# Reading a nanobody interface through its substitutions

The target is a DUF4262 domain-containing protein from the Bacillus cereus group, and the sequence used may be one domain of it.

Target sequence: MESFKQEQELRKKASLETFGWYTDVAEPIDVEQGILNMHTVGVEQTYKHKDFQIVVYMPPNLAHIFFSMLVERVKNGETIEVNKRYDDILENYDVYFVERTENGRNVLRMILPDKKGNFPEDEGYDPAFCNQLHEELLH

The binder is a nanobody, numbered here sequentially along its chain.

Starting binder sequence: EVQLVESGGGQVETGGSLRLSCQASGSISLINLMAWFRQRPGKEREFVATIDLVTDEITYGSSVKGRFTISRDNAKSTVYLQMNSLKPEDTAVYYCYAKSLYSESWGQGTQVTVSS

Here is the predicted structure of the unmutated complex.
């Protein structure tokens, strides 16, 4: 376990030095409700843009693919805006972003729709699909 | 989309073994869970085994626990079901199942027949 954690820290350091950011899988926000905590580290320092977060139940490598797409857009000069619908990130679906504070850090959380295209604020949203609008009580 | 193709079915005597394979193709990085189900003659489709690809948790149906083992090979996009100590009651069509973020996919099934 110690050598595994040391390898993880070295990989993160190398990724920051080479790419300016990495994907981090933190402790879930709510294990029982399937609310995860996957986020970028380094985007704000390297590119002066808020780091990204995904809380939807998905494999970490899928979250990394989304983060890579978002960071490429930021590297090309784009600012990802809150409450704007993006139809070119998730195939066949819109997504949007909200600002959230996680462990004292402001991030842009990507909000994904359910299978029918409903977002959490929509009446028809699938209750089995993650409660993505969860807010931490303290910043 | 994810397509699933099962193989490895066949006929075997009681006490024998078979290994089923399920080859996934398409958007396989989107898959959250893979599973095996079976449909015995005259019965409804029933759960056999799952592997949760988010947590790596594995679960078995009570009738197969200790005899069947689910595993995966991410390099080949393949999930396996090793079936040991087979009984006539294990005779069924075995189906591979995948759940992704936005879809569910089933294979066409592979027949397993256990003779006494």
């Amino acid at each position: 376990m110690e050598s595994f954690k040391q390898e993880q820290e070295l990989r993160k350091k190398a990724s920051l030095e080479t790419f300016g950011w990495y994907t981090d899988v933190a402790e879930p926000i709510d294990v029982e409700q399937g609310i995860l905590n996957m986020h970028t580290v380094g985007v704000e320092q390297t590119y002066k843009h808020k780091d990204f977060q995904i809380v939807v139940y998905m494999p970490p490598n899928l979250a990394h693919i989304f983060f890579s797409m978002l960071v490429e857009r930021v590297k090309n000069g784009e600012t990802i805006e809150v409450n704007k619908r993006y139809d070119d990130i998730l195939e066949n679906y819109d997504v949007y972003f909200v600002e959230r504070t996680e462990n004292g850090r402001n991030v842009l959380r990507m909000i994904l729709p359910d299978k029918k295209g409903n977002f959490p604020e929509d009446e028809g949203y699938d209750p089995a699909f993650c409660n993505q609008l969860h807010e931490e009580l303290l910043h | 989309e994810v397509q699933l193709v099962e193989s490895g079915g066949g006929q075997v005597e009681t006490g024998g073994s078979l290994r089923l394979s399920c080859q996934a193709s398409g958007s396989i990085s989107l898959i959250n869970l893979m599973a095996w189900f079976r449909q015995r003659p005259g019965k409804e489709r029933e759960f056999v085994a799952t592997i949760d690809l988010v947590t790596d948790e594995i679960t078995y149906g009570s009738s197969v626990k200790g005899r069947f083992t689910i595993s995966r090979d991410n390099a080949k996009s393949t999930v396996y079901l090793q079936m040991n100590s087979l009984k006539p009651e294990d005779t069924a069509v075995y189906y591979c199942y995948a759940k992704s973020l936005y879809s569910e996919s089933w294979g066409q099934g592979t027949q397993v027949t256990v003779s006494s």

Structures and outcomes alike are computed: each verdict on binding comes from scoring a predicted complex, not from a measurement.

In the starting model, three binder loops share the work. In CDR1, L30 packs against the target's L62, and N32 hydrogen-bonds to the backbone of the target's Y57. In CDR2, D52 hydrogen-bonds to Y57 and packs on it, while V54 nestles against Y57, M58 and P59. In CDR3, L101 lies on the target's F129, E104 forms a salt bridge with K115, and Y102 packs among L90, Y93, P113, D114, K115 and F129 while hydrogen-bonding to the backbone of P113. This design is the first baseline.

## Trial 1: V54P + Y102R

These substitutions alter two of the main contact residues: V54, against Y57, M58 and P59, and Y102, in its pocket around P113.

V54P + Y102R appears to impair binding to the target severely, by prediction. The baseline stays. No reliable placement emerges for either new residue. One inference is that arginine brings a positive charge close to the target's K115, but the pair cannot be separated.

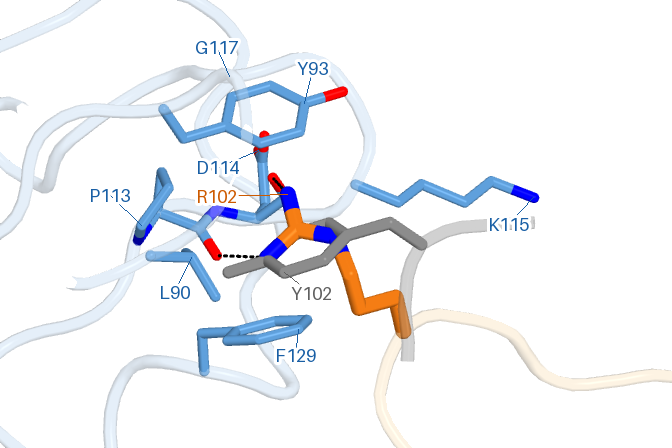
Y102R, with the old side chain in gray, the new one in orange and target residues L90, Y93, P113, D114, K115, G117 and F129 in blue. Dashes in these pictures mark polar contacts in a single prediction; some don't hold up in repeat predictions, and the text doesn't count them.

## Trial 2: L53E + S100L

L53, in CDR2, only grazes the target's P59. S100, in CDR3, has no lasting contact.

The L53E + S100L variant probably binds more strongly, according to the model, and it becomes the baseline. Neither E53 nor L100 makes a steady contact with the target, so the contacts do not explain the gain or show which substitution matters.

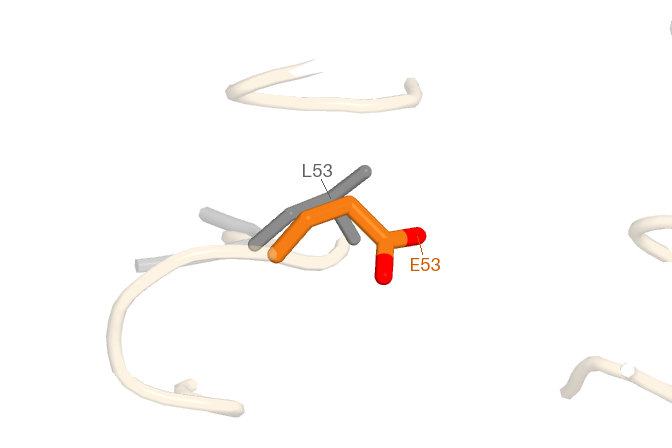
L53E, with no target residue close enough to be drawn.

## Trial 3: S29Y

S29, in CDR1, lightly touches the target's P59, L62 and I65. Tyrosine is far larger and aromatic.

If S29Y is made, predicted binding to the target is likely to be comparable, so the baseline is kept. Y29 does pack on L62 and I65. The added surface contact presumably brings no net benefit here.

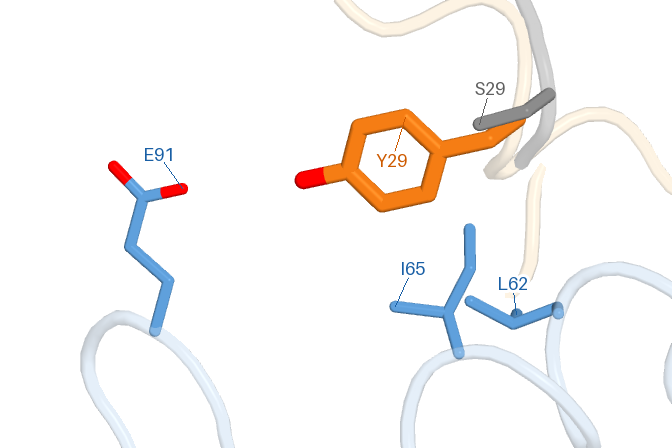
S29Y beside target residues L62, I65 and E91.

## Trial 4: D52Q

D52 hydrogen-bonds to the target's Y57. Glutamine is still polar, but it is longer and carries no charge.

D52Q on the target: probable impairment, and a large one in the predictions. The baseline is unchanged. Q52 has no dependable modelled position. The likely reason is that the site depends on aspartate's short, charged side chain.

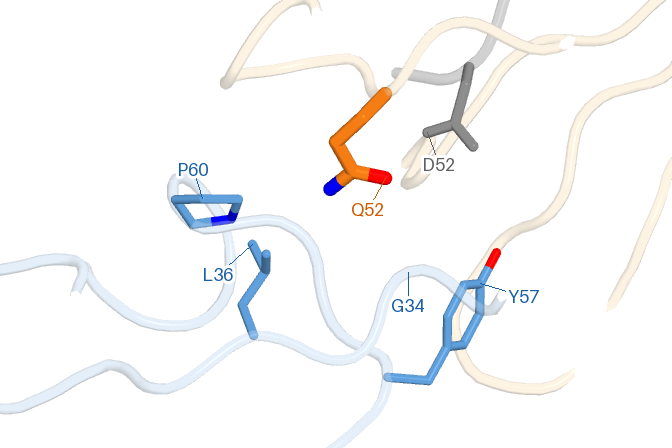
D52Q near target residues G34, L36, Y57 and P60.

## Trial 5: N32S + Y102F

In the current baseline, N32 brushes Y57, M58 and P59. Y102 keeps its broad packing and its hydrogen bond to the backbone of P113. Phenylalanine retains the ring but lacks the hydroxyl.

The N32S + Y102F mutant should bind the target much less avidly than the running best, the model suggests, so it is set aside. Neither new residue can be placed with confidence. Loss of the tyrosine hydroxyl, and with it the hydrogen bond, may contribute, though N32S could also be responsible.

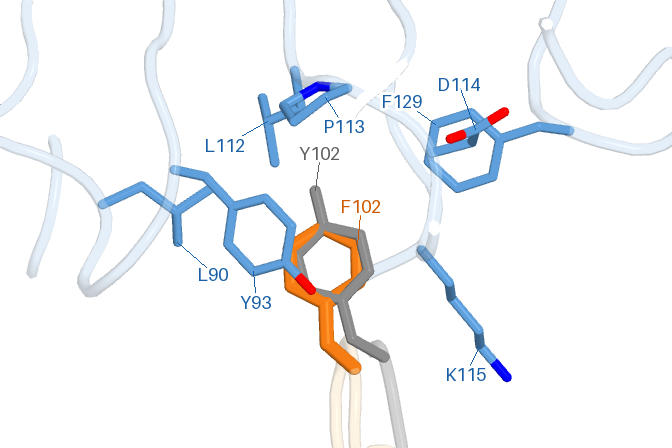
Y102F among target residues L90, Y93, L112, P113, D114, K115 and F129.

## Trial 6: I31Y

I31, in CDR1, makes only slight contact with the target's P59. The substitution exchanges an aliphatic side chain for an aromatic one with a hydroxyl.

I31Y appears to improve predicted binding to the target by a large margin, and it is carried forward. Y31 itself still only skims P59. The changes lie nearby: S29 now hydrogen-bonds to the target's N61, and L30 extends its packing to N61 and I65, while L101 loses F129. The gain may therefore come through a resettled CDR1 rather than through direct contact by Y31.

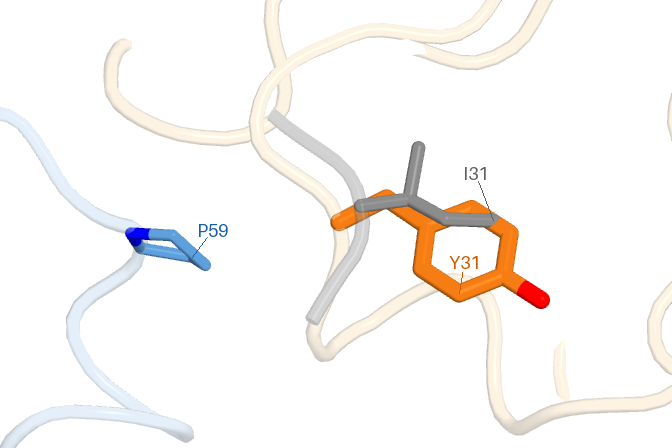
I31Y beside target residue P59.

## Trial 7: N32W + D52S + L101G

All three positions touch the target in the baseline: N32 bonds to the backbone of Y57, D52 bonds to and packs on Y57, and L101 packs on L62.

The N32W + D52S + L101G variant probably binds far less strongly, by computation, and the baseline stands. The binder now sits differently on the target. W32 and S52 have no steady contact, and G101 just reaches A26, E27 and P28. Losing several anchoring side chains at once plausibly frees the binder from its original site, but the individual effects are unknown.

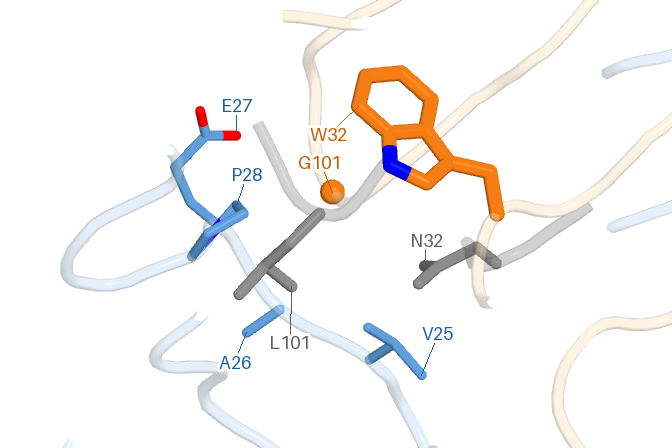
L101G and N32W near target residues V25, A26, E27 and P28, with the old binder laid onto the new pose.

## Trial 8: K99E

K99, in CDR3, has no steady target contact. Glutamate reverses its charge.

If K99E is made, binding to the target is likely to be poorer, on the model's evidence, and the baseline remains. E99 has no steady contact either, so the interface offers no explanation.

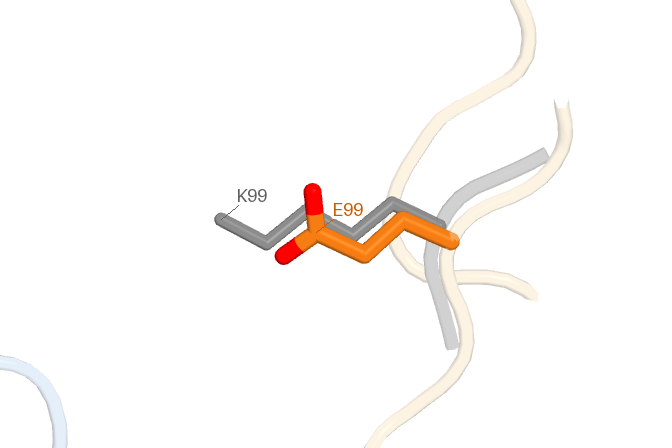
K99E, with no target residue close enough to be drawn.

## Trial 9: Y31F + S103G

Y31 lightly meets the target's P59, and S103, in CDR3, has no lasting contact. The first substitution removes a hydroxyl but keeps the ring; the second removes a small polar side chain.

Y31F + S103G on the target: probable wash, as predicted. The baseline is retained. F31 meets P59 much as Y31 did, G103 remains without steady contact, and S29 now packs on N61. The aromatic ring at 31 may matter more than its hydroxyl, unless the two substitutions offset each other.

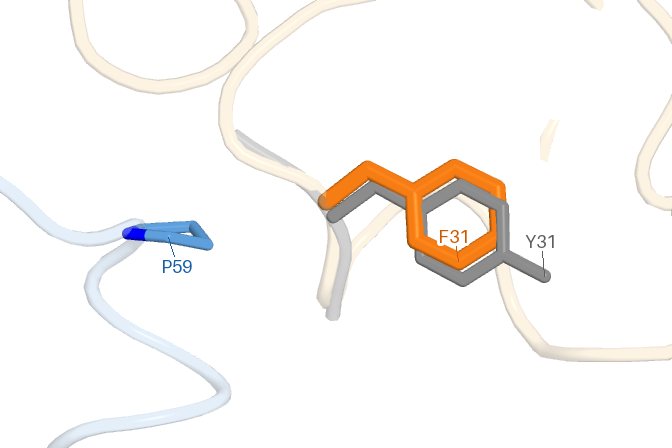
Y31F beside target residue P59.

## Trial 10: V54N + Y102H

V54 still packs on Y57, M58 and P59. Y102 packs on L90, Y93, P113, D114 and K115 and bonds to the backbone of P113.

The V54N + Y102H mutant should bind the target far less avidly than the running best, in the model's estimate, and is not adopted. Neither replacement has a trustworthy position. Asparagine's polarity probably suits valine's largely hydrophobic surroundings poorly, but histidine may be equally to blame.

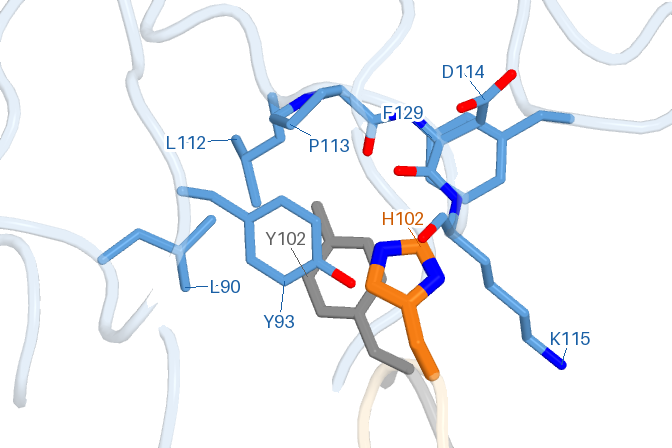
Y102H among target residues L90, Y93, L112, P113, D114, K115 and F129, with the variant laid onto the earlier design's pose.

## Trial 11: L33S

L33, in CDR1, makes no steady contact with the target. Serine is smaller and polar.

L33S appears to have no effect on predicted binding to the target, and the baseline continues unchanged. S33 also lacks steady contact, which fits a position that takes little direct part in the interface.

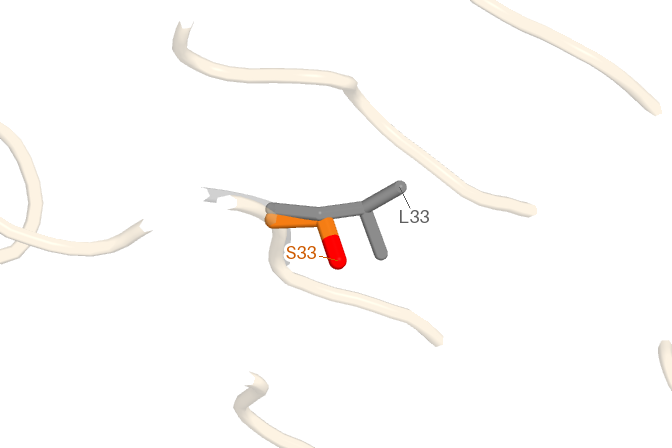
L33S, with no target residue close enough to be drawn.

## Trial 12: S29N + L30I + Y31K

This triple substitution rewrites neighboring CDR1 positions. S29 hydrogen-bonds to N61, L30 packs on N61, L62 and I65, and Y31 touches P59 lightly.

The S29N + L30I + Y31K variant probably binds much less strongly, the predictions indicate, so the baseline holds. None of the three new side chains is reliably placed. Lysine replaces an aromatic ring with a flexible, charged chain, a plausible source of trouble, though the trial does not isolate it.

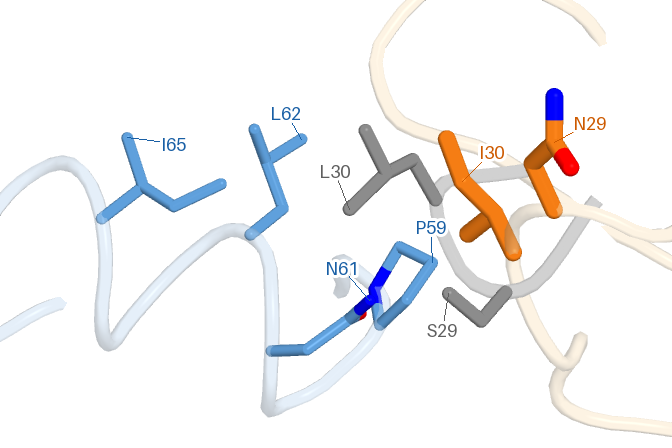
L30I and S29N near target residues P59, N61, L62 and I65.

## Trial 13: N32S + V54L

N32 hydrogen-bonds to the backbone of Y57, and V54 packs on Y57, M58 and P59. Serine is a shorter polar residue; leucine is a larger hydrophobic one.

If N32S + V54L is made, predicted binding to the target is likely to be much poorer, and the baseline is kept. The model supports no firm contacts for S32 or L54. Serine may be too short to replace asparagine's interaction, but leucine's extra bulk could also contribute.

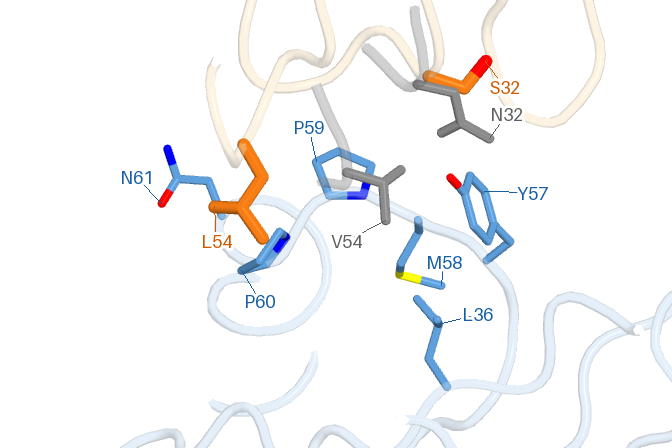
V54L and N32S near target residues L36, Y57, M58, P59, P60 and N61, with the variant laid onto the earlier design's pose.

## Trial 14: E53W + Y102M

E53 lightly touches P59 and P60, while Y102 holds its packing and its bond to the backbone of P113. Tryptophan is bulky and aromatic; methionine is hydrophobic but has neither ring nor hydroxyl.

E53W + Y102M on the target: probable impairment, again large by prediction. The baseline is not replaced. Both new side chains lack a dependable position. Methionine cannot reproduce tyrosine's hydroxyl interaction, a likely but unisolated cause.

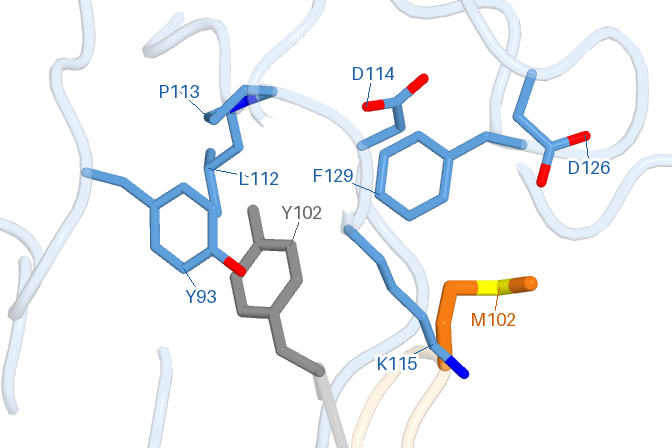
Y102M near target residues Y93, L112, P113, D114, K115, D126 and F129, with the variant laid onto the earlier design's pose.

## Trial 15: L33S + T55I + K99E

L33 and K99 have no steady target contact, and T55, in CDR2, only grazes Y57. Isoleucine makes position 55 more hydrophobic.

The L33S + T55I + K99E mutant should bind the target more avidly than the running best, the model predicts, and it becomes the baseline. I55 now packs on Y57, V54 also reaches L36, and E99 lightly touches K115; S33 still has no steady contact. Since L33S alone looked neutral and K99E alone looked harmful, T55I's added hydrophobic contact is a plausible contributor, though a combined effect remains possible.

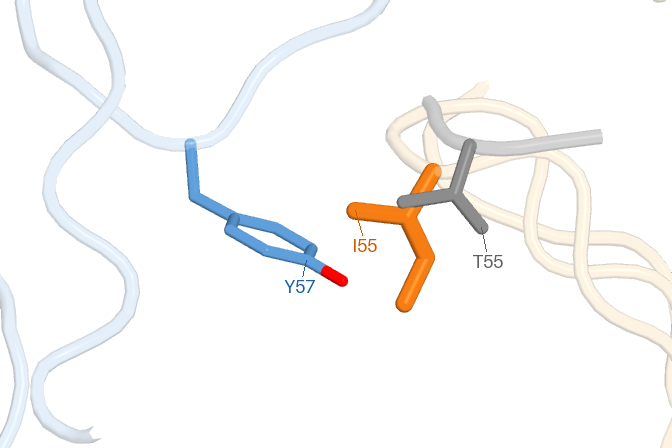
T55I beside target residue Y57.

## The best design

The best design is the variant from trial 15, predicted to bind far better than the starting one. It carries I31Y, L33S, L53E, T55I, K99E and S100L.

Best binder sequence: EVQLVESGGGQVETGGSLRLSCQASGSISLYNSMAWFRQRPGKEREFVATIDEVIDEITYGSSVKGRFTISRDNAKSTVYLQMNSLKPEDTAVYYCYAELLYSESWGQGTQVTVSS

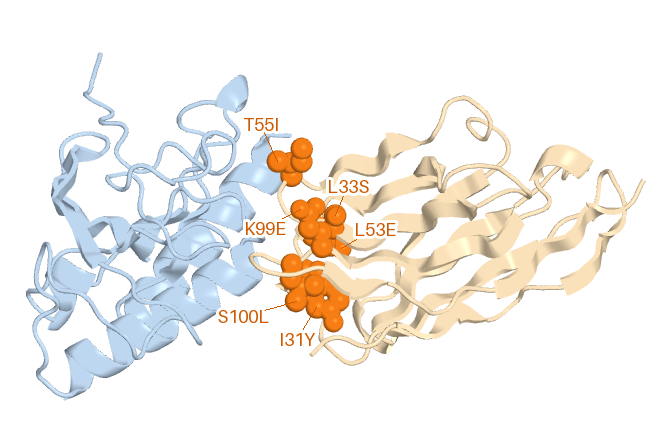
The whole complex, with the target in pale blue, the binder in pale orange and the side chains that differ from the start as orange spheres.

## What this target wants from a binder

The predictions favor tyrosine at binder position 102, where it can pack around the target's L90, Y93, P113, D114 and K115 and bond to the backbone of P113. Arginine, phenylalanine, histidine and methionine all accompany large predicted losses, though always alongside another substitution.

Around the target's Y57, they favor aspartate at 52. Glutamine fails there on its own, and serine fails within a triple substitution. Asparagine at 32 and valine at 54 also look worth keeping: serine or tryptophan at 32, and proline, asparagine or leucine at 54, appear only in losing combinations. A hydrophobic residue at 55 is promising, but its benefit is not isolated.

Along the target's N61, L62 and I65, leucine at 30 supplies hydrophobic packing and serine at 29 a small polar contact, although tyrosine at 29 looked neutral in an earlier baseline. At 31, tyrosine is favored over isoleucine, and phenylalanine seems tolerable; lysine belongs to a losing triple. Leucine at 101 adds packing on M58 and L62, and glycine there appears only in a losing triple.

Away from the main contacts, caution is wise. Serine at 33 seems acceptable, glutamate at 99 seems to depend on its companions, and the benefit of glutamate at 53 with leucine at 100 is known only for the pair. The safest course the predictions suggest is to preserve the Y102 and Y57 contacts, avoid disturbing several anchors together, and test promising combinations one substitution at a time.